The target was a bacterial YHS domain-containing protein.

Target sequence: MIQNLKDGIAAQEYDVVSFFDKKPKKGKNSISSFYNEATYYFSTEDNKKRFEESPQSFAPQYGGFCAIAMSEDKQVNPNPKSWEIRDGKLYFFTRLFFGIIDAKRQWIKDPEAKRTLADAAYEKMNS

Starting minibinder: MFKKIYKEFEEQIKILKLISSDKKEFKKNLLKALRYLKKIAAGDEEAEIYEFPKFEKVVEKRIKQ

Predicted complex (target, then binder):
């Protein structure tokens, strides 16, 4: 599966579970788990345990690439400070010009249309 | 379009065009970014809330040009 990794690490070292608590935090390299060819860092042992019980529930959509760019068949590095939980799924978005433009704004205008396109694009990229 | 900055932000401009619904929205967002960058160059401290260390280096480079 195509994933946005840096040195094998997912989500730019963010604790992916923490997004579901709506308090995103950077993980620690001392608290990690390996899943689907990627290393995930966590901020607490409890979050690591939660992840290991159901990793697919917490892993970001589209391999951790920007969801709005994925709707246009592109792999773009996101800024994890721009995120959304929708229908129990974690989405990341890019920010441009040092954060002045946030791609999440385009996503929230019609998230169902964008998600349909992004889902199809990501499936095709991995086929 | 402000040609002065095009070469240094070319990839981000491409992404902005990709995520914009139409040409009017692209132009609006590009102008918004350029106006804000101009405020940064003029010393507006509110810009520090947007990844300022990286932006400051870009502004310093612009001033030297």
């Amino acid at each position: 599966m195509i994933q946005n990794l840096k040195d094998g690490i997912a989500a730019q070292e963010y604790d992916v579970v923490s997004f579901f608590d709506k308090k995103p935090k950077k993980g620690k390299n001392s608290i990690s788990s390996f899943y689907n060819e990627a290393t995930y860092y966590f901020s607490t042992e409890d979050n690591k345990k939660r992840f290991e019980e159901s990793p697919q529930s917490f892993a970001p959509q589209y391999g951790g690439f920007c969801a709005i760019a994925m709707s246009e068949d592109k792999q773009v590095n996101p800024n994890p400070k721009s995120w959304e939980i929708r229908d129990g799924k974690l989405y990341f978005f890019t920010r441009l010009f040092f954060g002045i433009i946030d791609a999440k704004r385009q996503w929230i205008k019609d998230p169902e249309a964008k998600r349909t396109l992004a889902d199809a694009a990501y499936e095709k990229m991995n086929s | 379009m402000f040609k002065k900055i095009y070469k240094e932000f070319e990839e981000q401009i491409k992404i902005l065009k990709l995520i914009s619904s139409d040409k009017k929205e692209f132009k609006k967002n590009l102008l918004k970014a350029l106006r804000y960058l101009k405020k940064i160059a003029a010393g507006d401290e509110e810009a520090e809330i947007y990844e300022f260390p990286k932006f400051e280096k870009v502004v310093e480079k612009r001033i030297k040009q």

All structures and binding outcomes described here were computed, not measured.

The first variant, Ile13Asp, replaced a residue in the binder's first helix that rested against target Phe97. It was predicted to bind more weakly than the starting design, which remained the current lead. No reliable bound arrangement emerged, perhaps because a charged group is costly to bury beside an aromatic ring.

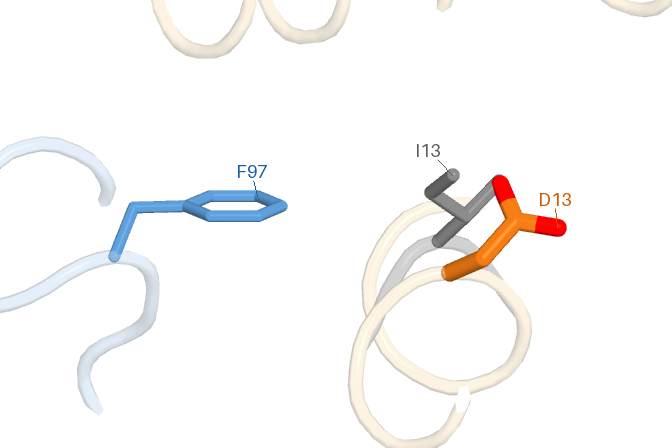
Ile13Asp beside target Phe97, with the old side chain in gray, the new one in orange and target residues in blue. Only one of the repeated predictions is pictured each time, with dashes for its possible hydrogen bonds; the description keeps to bonds found in a majority of the models.

Glu25Asp shortened an acidic side chain in the binder's second helix that formed a salt bridge with target Lys109. Following this mutation, predicted binding was about as good as the lead's. Asp25 hydrogen-bonded to target Gln106 instead, while binder Leu16 reached target Ile101 and binder Leu37 reached target Phe98. These gains may have offset the lost bridge, but the mutation was not kept.

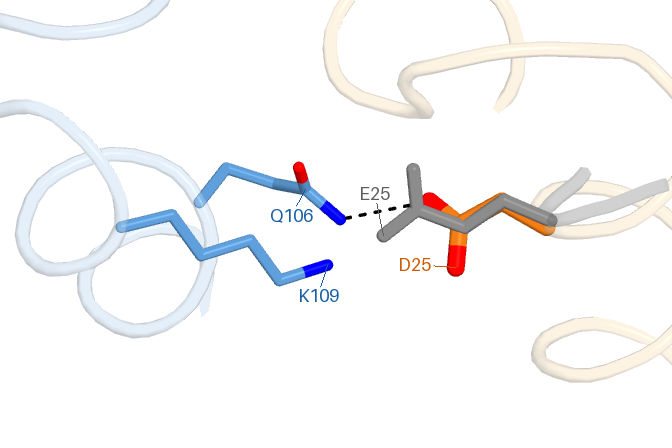
Glu25Asp with target Gln106 and Lys109.

Phe55Tyr added a hydroxyl to a ring in the binder's third helix that touched target Phe98. The computed effect on binding was roughly neutral, and the lead stood. Tyr55 had no steady target contact and binder Phe9 lost target Phe97, but binder Leu37 met target Phe98, possibly compensating.

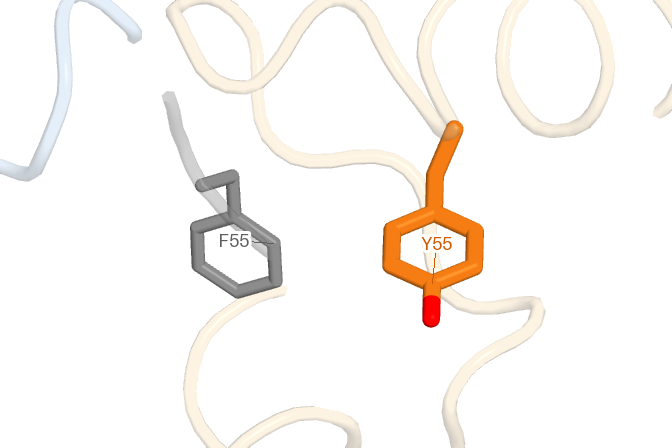
Phe55Tyr, with the old binder laid onto the new pose and no target residue close enough to draw.

Ile13Trp put a large aromatic group where isoleucine had touched target Phe97. In this variant, the binder's modelled hold was essentially unchanged, so the lead kept isoleucine. Trp13 made no lasting target contact, while binder Ile5 gained target Phe98 and binder Leu16 gained target Ile101. Taken with Ile13Asp, this suggested that hydrophobic character mattered more here than exact shape.

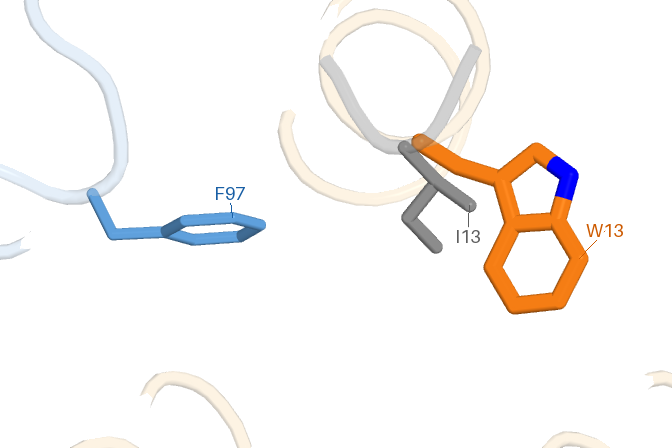
Ile13Trp beside target Phe97.

Gln12Ile changed a first-helix residue that lay against target Leu96 and Phe97 and hydrogen-bonded to the Phe97 backbone. With isoleucine present, the hold was expected to loosen. The binder could not be placed with confidence, plausibly because a hydrocarbon side chain cannot supply that hydrogen bond.

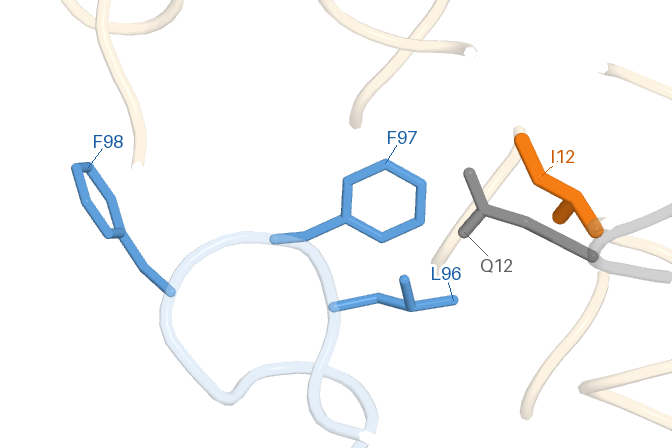
Gln12Ile with target Leu96, Phe97 and Phe98.

Gln12Met exchanged the same glutamine, with its bond to the target Phe97 backbone, for a flexible side chain of similar length. The bottom line was poorer predicted binding. Again there was no dependable pose, suggesting that length and flexibility could not substitute for the amide.

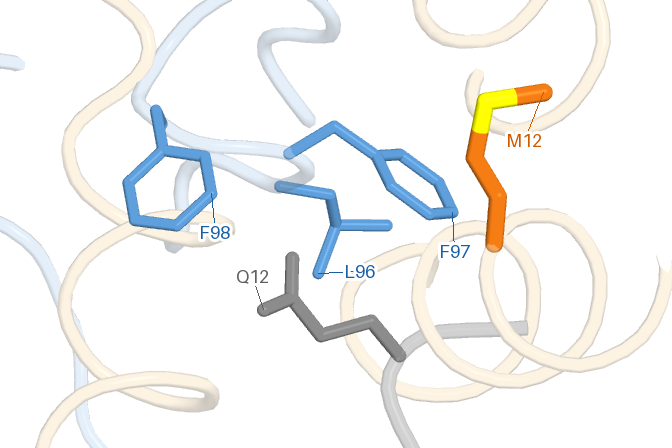
Gln12Met laid onto the earlier design's pose, with target Leu96, Phe97 and Phe98.

Ile19His placed a polar ring at a first-helix position that contacted target Ile68 and Ala103. This binder was predicted to bind more weakly than the current lead. Its placement was uncertain, but histidine probably suited that nonpolar patch poorly.

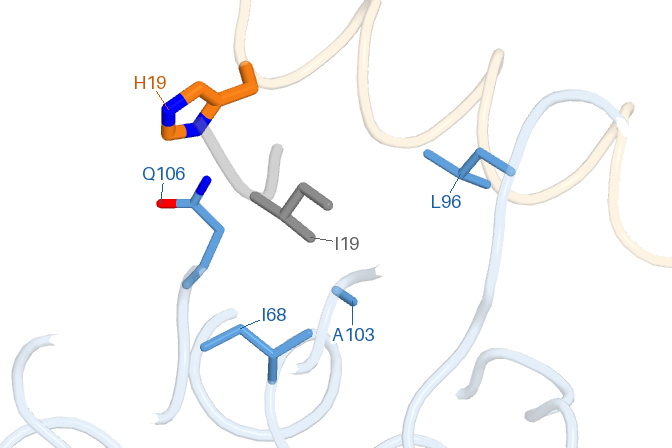
Ile19His laid onto the earlier design's pose, with target Ile68, Leu96, Ala103 and Gln106.

Gln12Asn removed one methylene from the side chain that touched target Leu96 and Phe97 and bonded to the latter's backbone. After this mutation, the target was predicted to be bound better, and the variant became the current lead. Asn12 kept those interactions, although binder Glu25 lost its salt bridge to target Lys109. The shorter amide may have made the same bond with less flexibility to give up.

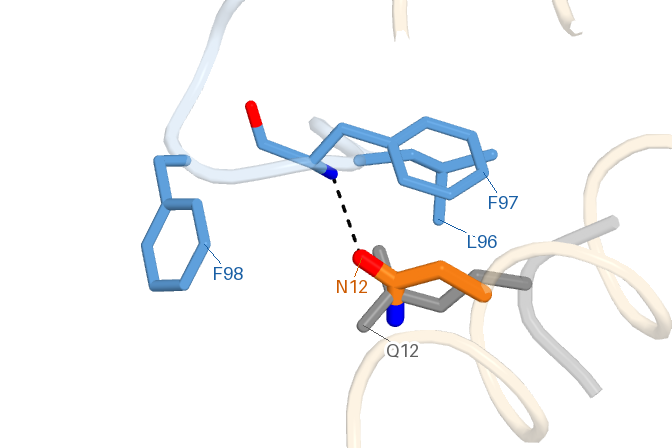
Gln12Asn with target Leu96, Phe97 and Phe98.

Ile19Leu moved the branch point of a side chain that now sat against target Ile68 and Ala69. Its effect on predicted binding was detrimental. Leu19 retained both contacts and added a backbone hydrogen bond to target Gln106, while binder Glu25 lost its own bond to that residue. The contacts did not clearly explain the result, though isoleucine's shape may have fitted better.

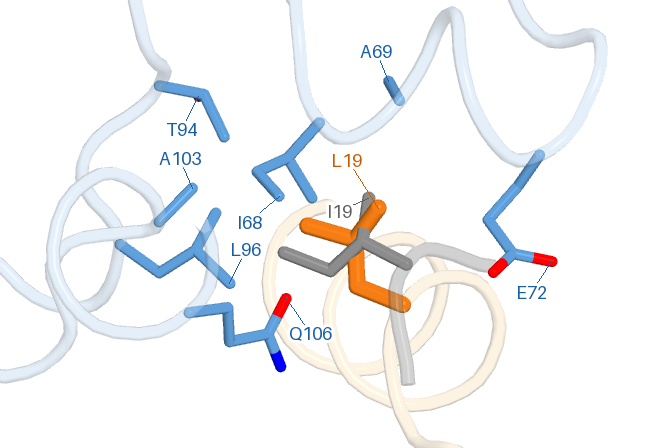
Ile19Leu among target residues including Ile68, Ala69, Ala103 and Gln106.

Asn29Asp gave a negative charge to a second-helix residue touching target Ile101. In this variant the modelled hold was stronger, and it became the lead. Asp29 stayed against Ile101 and formed a salt bridge with target Arg105, the likely source of the gain. Elsewhere, binder Leu18 reached target Glu72, binder Ile19 traded target Ala69 for Ala103, and binder Ser21 hydrogen-bonded to target Gln106.

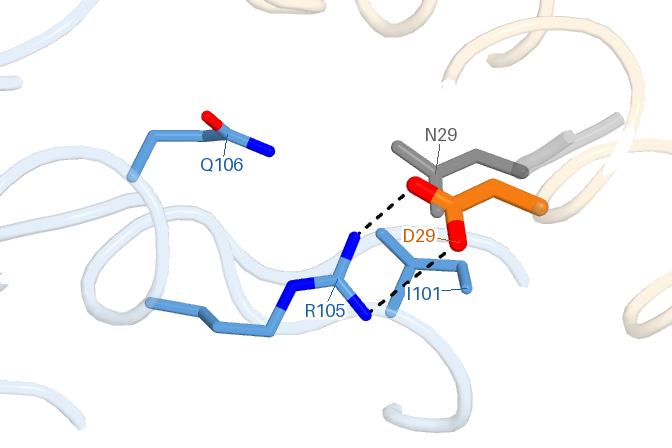
Asn29Asp with target Ile101, Arg105 and Gln106.

Asp29Tyr replaced that aspartate, the partner of target Ile101 and Arg105, with an uncharged aromatic residue. With tyrosine present, the hold was expected to loosen, and the lead kept aspartate. Tyr29 still touched Ile101, but the salt bridge disappeared and the accompanying changes at binder positions 18, 19 and 21 were reversed. This supported charge as the useful feature.

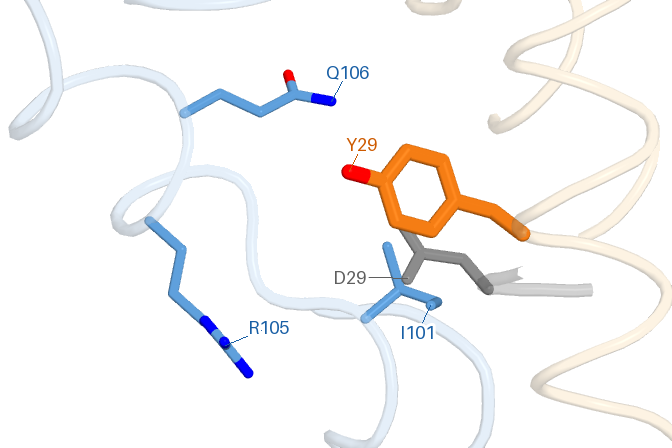
Asp29Tyr with target Ile101, Arg105 and Gln106.

Tyr6Leu altered a first-helix residue with no steady target contact. The result was improved predicted binding, and the mutation was carried forward. Leu6 made no steady contact either, though binder Phe9 gained contact with target Phe98 relative to the previous lead. Any benefit was presumably indirect, perhaps through how the helix settled.

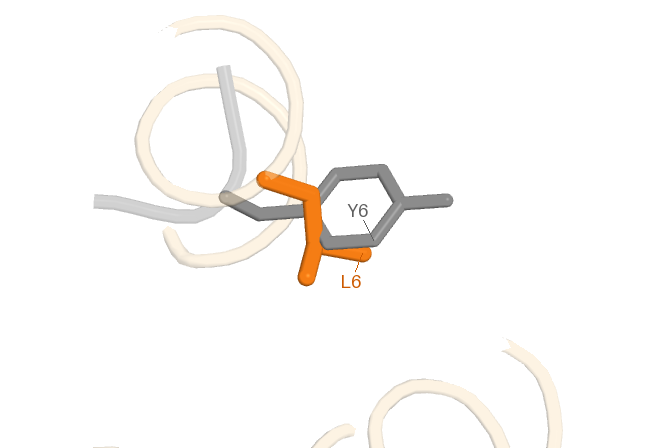
Tyr6Leu, with no target residue near enough to draw.

Asn12Phe put a bulky ring in place of the amide that lay against target Leu96 and Phe97 and bonded to the Phe97 backbone. This binder was predicted to bind far more weakly than the current lead. No trustworthy pose was found. Like isoleucine and methionine, phenylalanine could not make the side-chain hydrogen bond, and it may also have crowded the target loop.

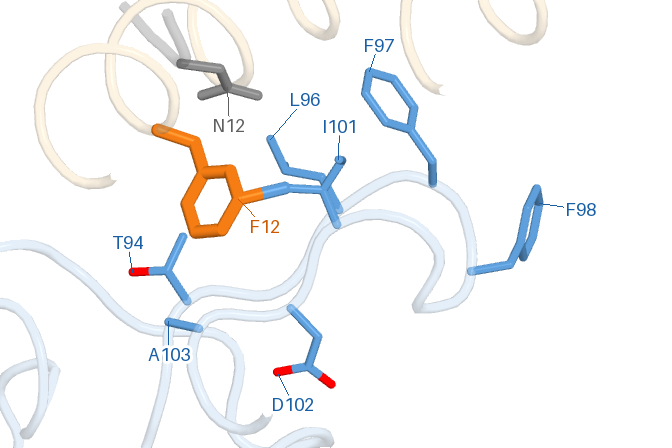
Asn12Phe among target residues including Leu96, Phe97, Phe98 and Ile101.

Leu18Met lengthened a first-helix side chain that leaned on target Glu72 and Lys74. Following the mutation, the target was expected to be bound about as well as by the lead, which kept leucine. Met18 preserved both contacts and added target Ala69, a gain perhaps cancelled by methionine's greater flexibility.

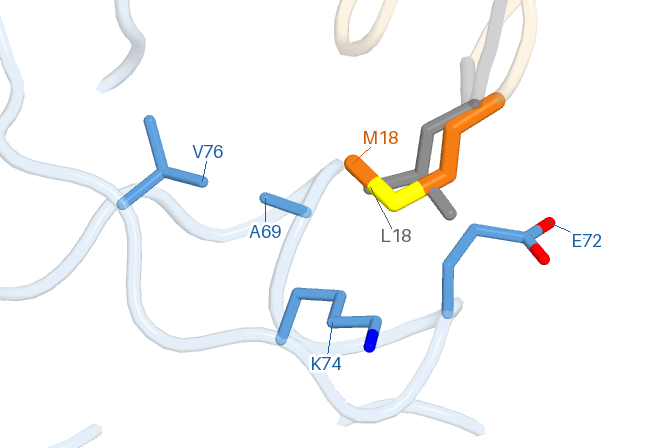
Leu18Met with target Ala69, Glu72, Lys74 and Val76.

Phe9Tyr added a hydroxyl to a first-helix ring nestled against target Phe97 and Phe98. The computed effect on binding was favorable, making this variant the current lead. Tyr9 touched the same residues, so the contacts did not explain the improvement.

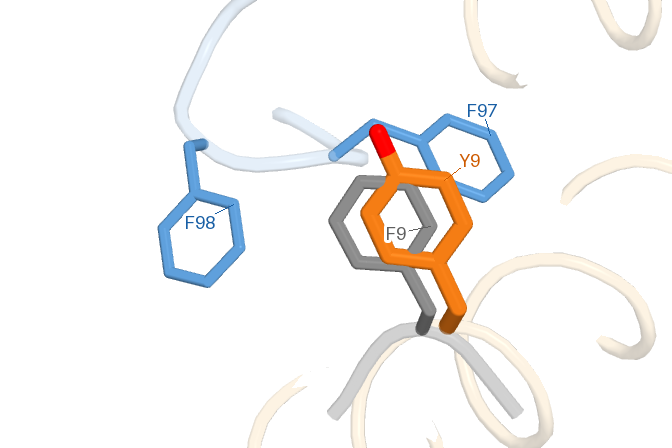
Phe9Tyr with target Phe97 and Phe98.

Glu25Asn shortened and neutralized a side chain that by now formed salt bridges with target Arg105 and Lys109 and a hydrogen bond with target Gln106. In this variant, the predicted hold was far weaker. The binder had no reliable placement. Since the similarly short aspartate had been tolerated, albeit in an earlier design, loss of charge was the likelier cause.

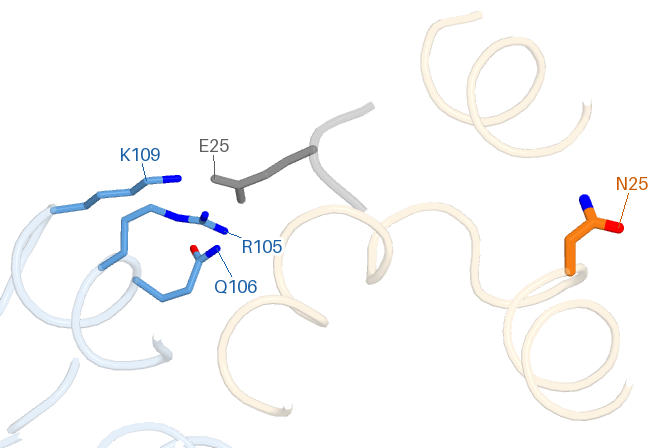
Glu25Asn laid onto the earlier design's pose, with target Arg105, Gln106 and Lys109.

Ile40Glu introduced a charge at a second-helix position that only grazed target Phe98. With glutamate present, the hold was expected to loosen greatly. Glu40 had no steady target contact, and binder Glu8 lost its contact with target Phe98. These small changes hardly explained so large a drop; isoleucine may have supported the binder's own hydrophobic core.

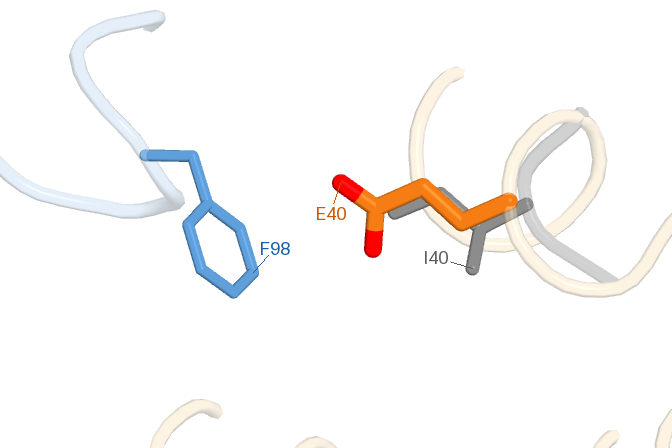
Ile40Glu near target Phe98.

Ser21Lys replaced a small binder loop residue that hydrogen-bonded to target Lys109. The bottom line was much poorer predicted binding. Lys21 merely brushed target Gln106. Binder Glu8 and Tyr36 lost target Phe98, and target Phe97 lost binder Tyr9 while gaining binder Phe55. A long, positive side chain near target Lys109 may have been repelled, shifting the wider interface.

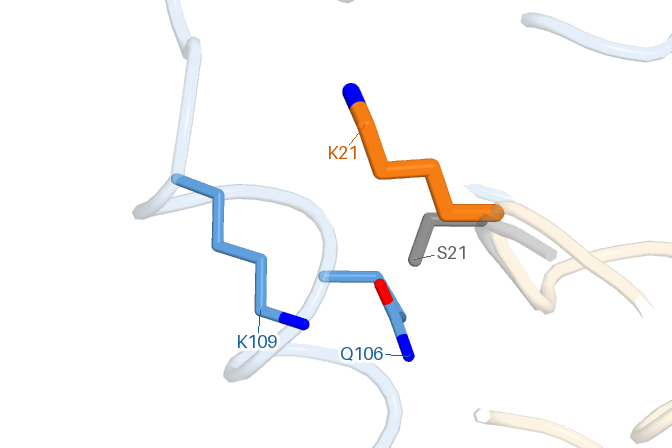
Ser21Lys with target Gln106 and Lys109.

The best design overall carried Tyr6Leu, Phe9Tyr, Gln12Asn and Asn29Asp. It had a confidently modelled interface and was predicted to bind far better than the start.

Final sequence: MFKKILKEYEENIKILKLISSDKKEFKKDLLKALRYLKKIAAGDEEAEIYEFPKFEKVVEKRIKQ

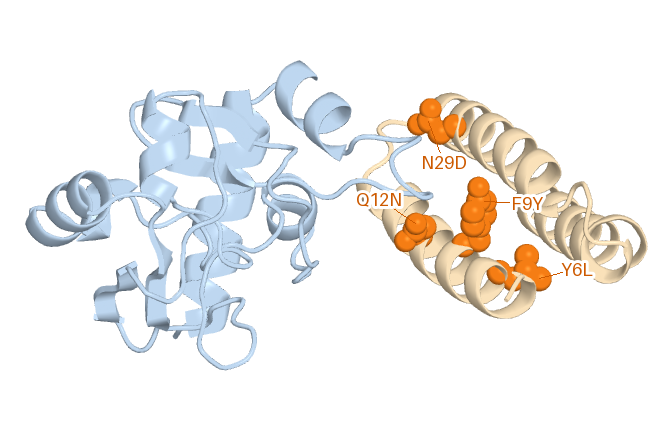
The whole final complex, with the target in pale blue, the binder in pale orange and side chains that differ from the start as orange spheres.

Overall, the predictions favored a binder that surrounded the target's hydrophobic loop at Leu96, Phe97 and Phe98 with aromatic and aliphatic side chains, including binder Tyr9, Ile13, Ile15, Leu16 and Tyr36. Among these, binder position 12 did best with an amide, preferably asparagine, bonding to the target Phe97 backbone. Isoleucine was preferred at binder position 19, against target Ile68 and Ala103. Target Arg105 and Lys109 were best met by acidic residues at binder positions 25 and 29, with a small hydrogen-bonding serine at 21. Binder Leu6 and Ile40 were favored despite little or no direct contact. In the binder, the predictions argued against hydrophobic replacements at 12, acidic residues at 13 or 40, histidine or leucine at 19, lysine at 21, and removing the negative charge at 25 or 29.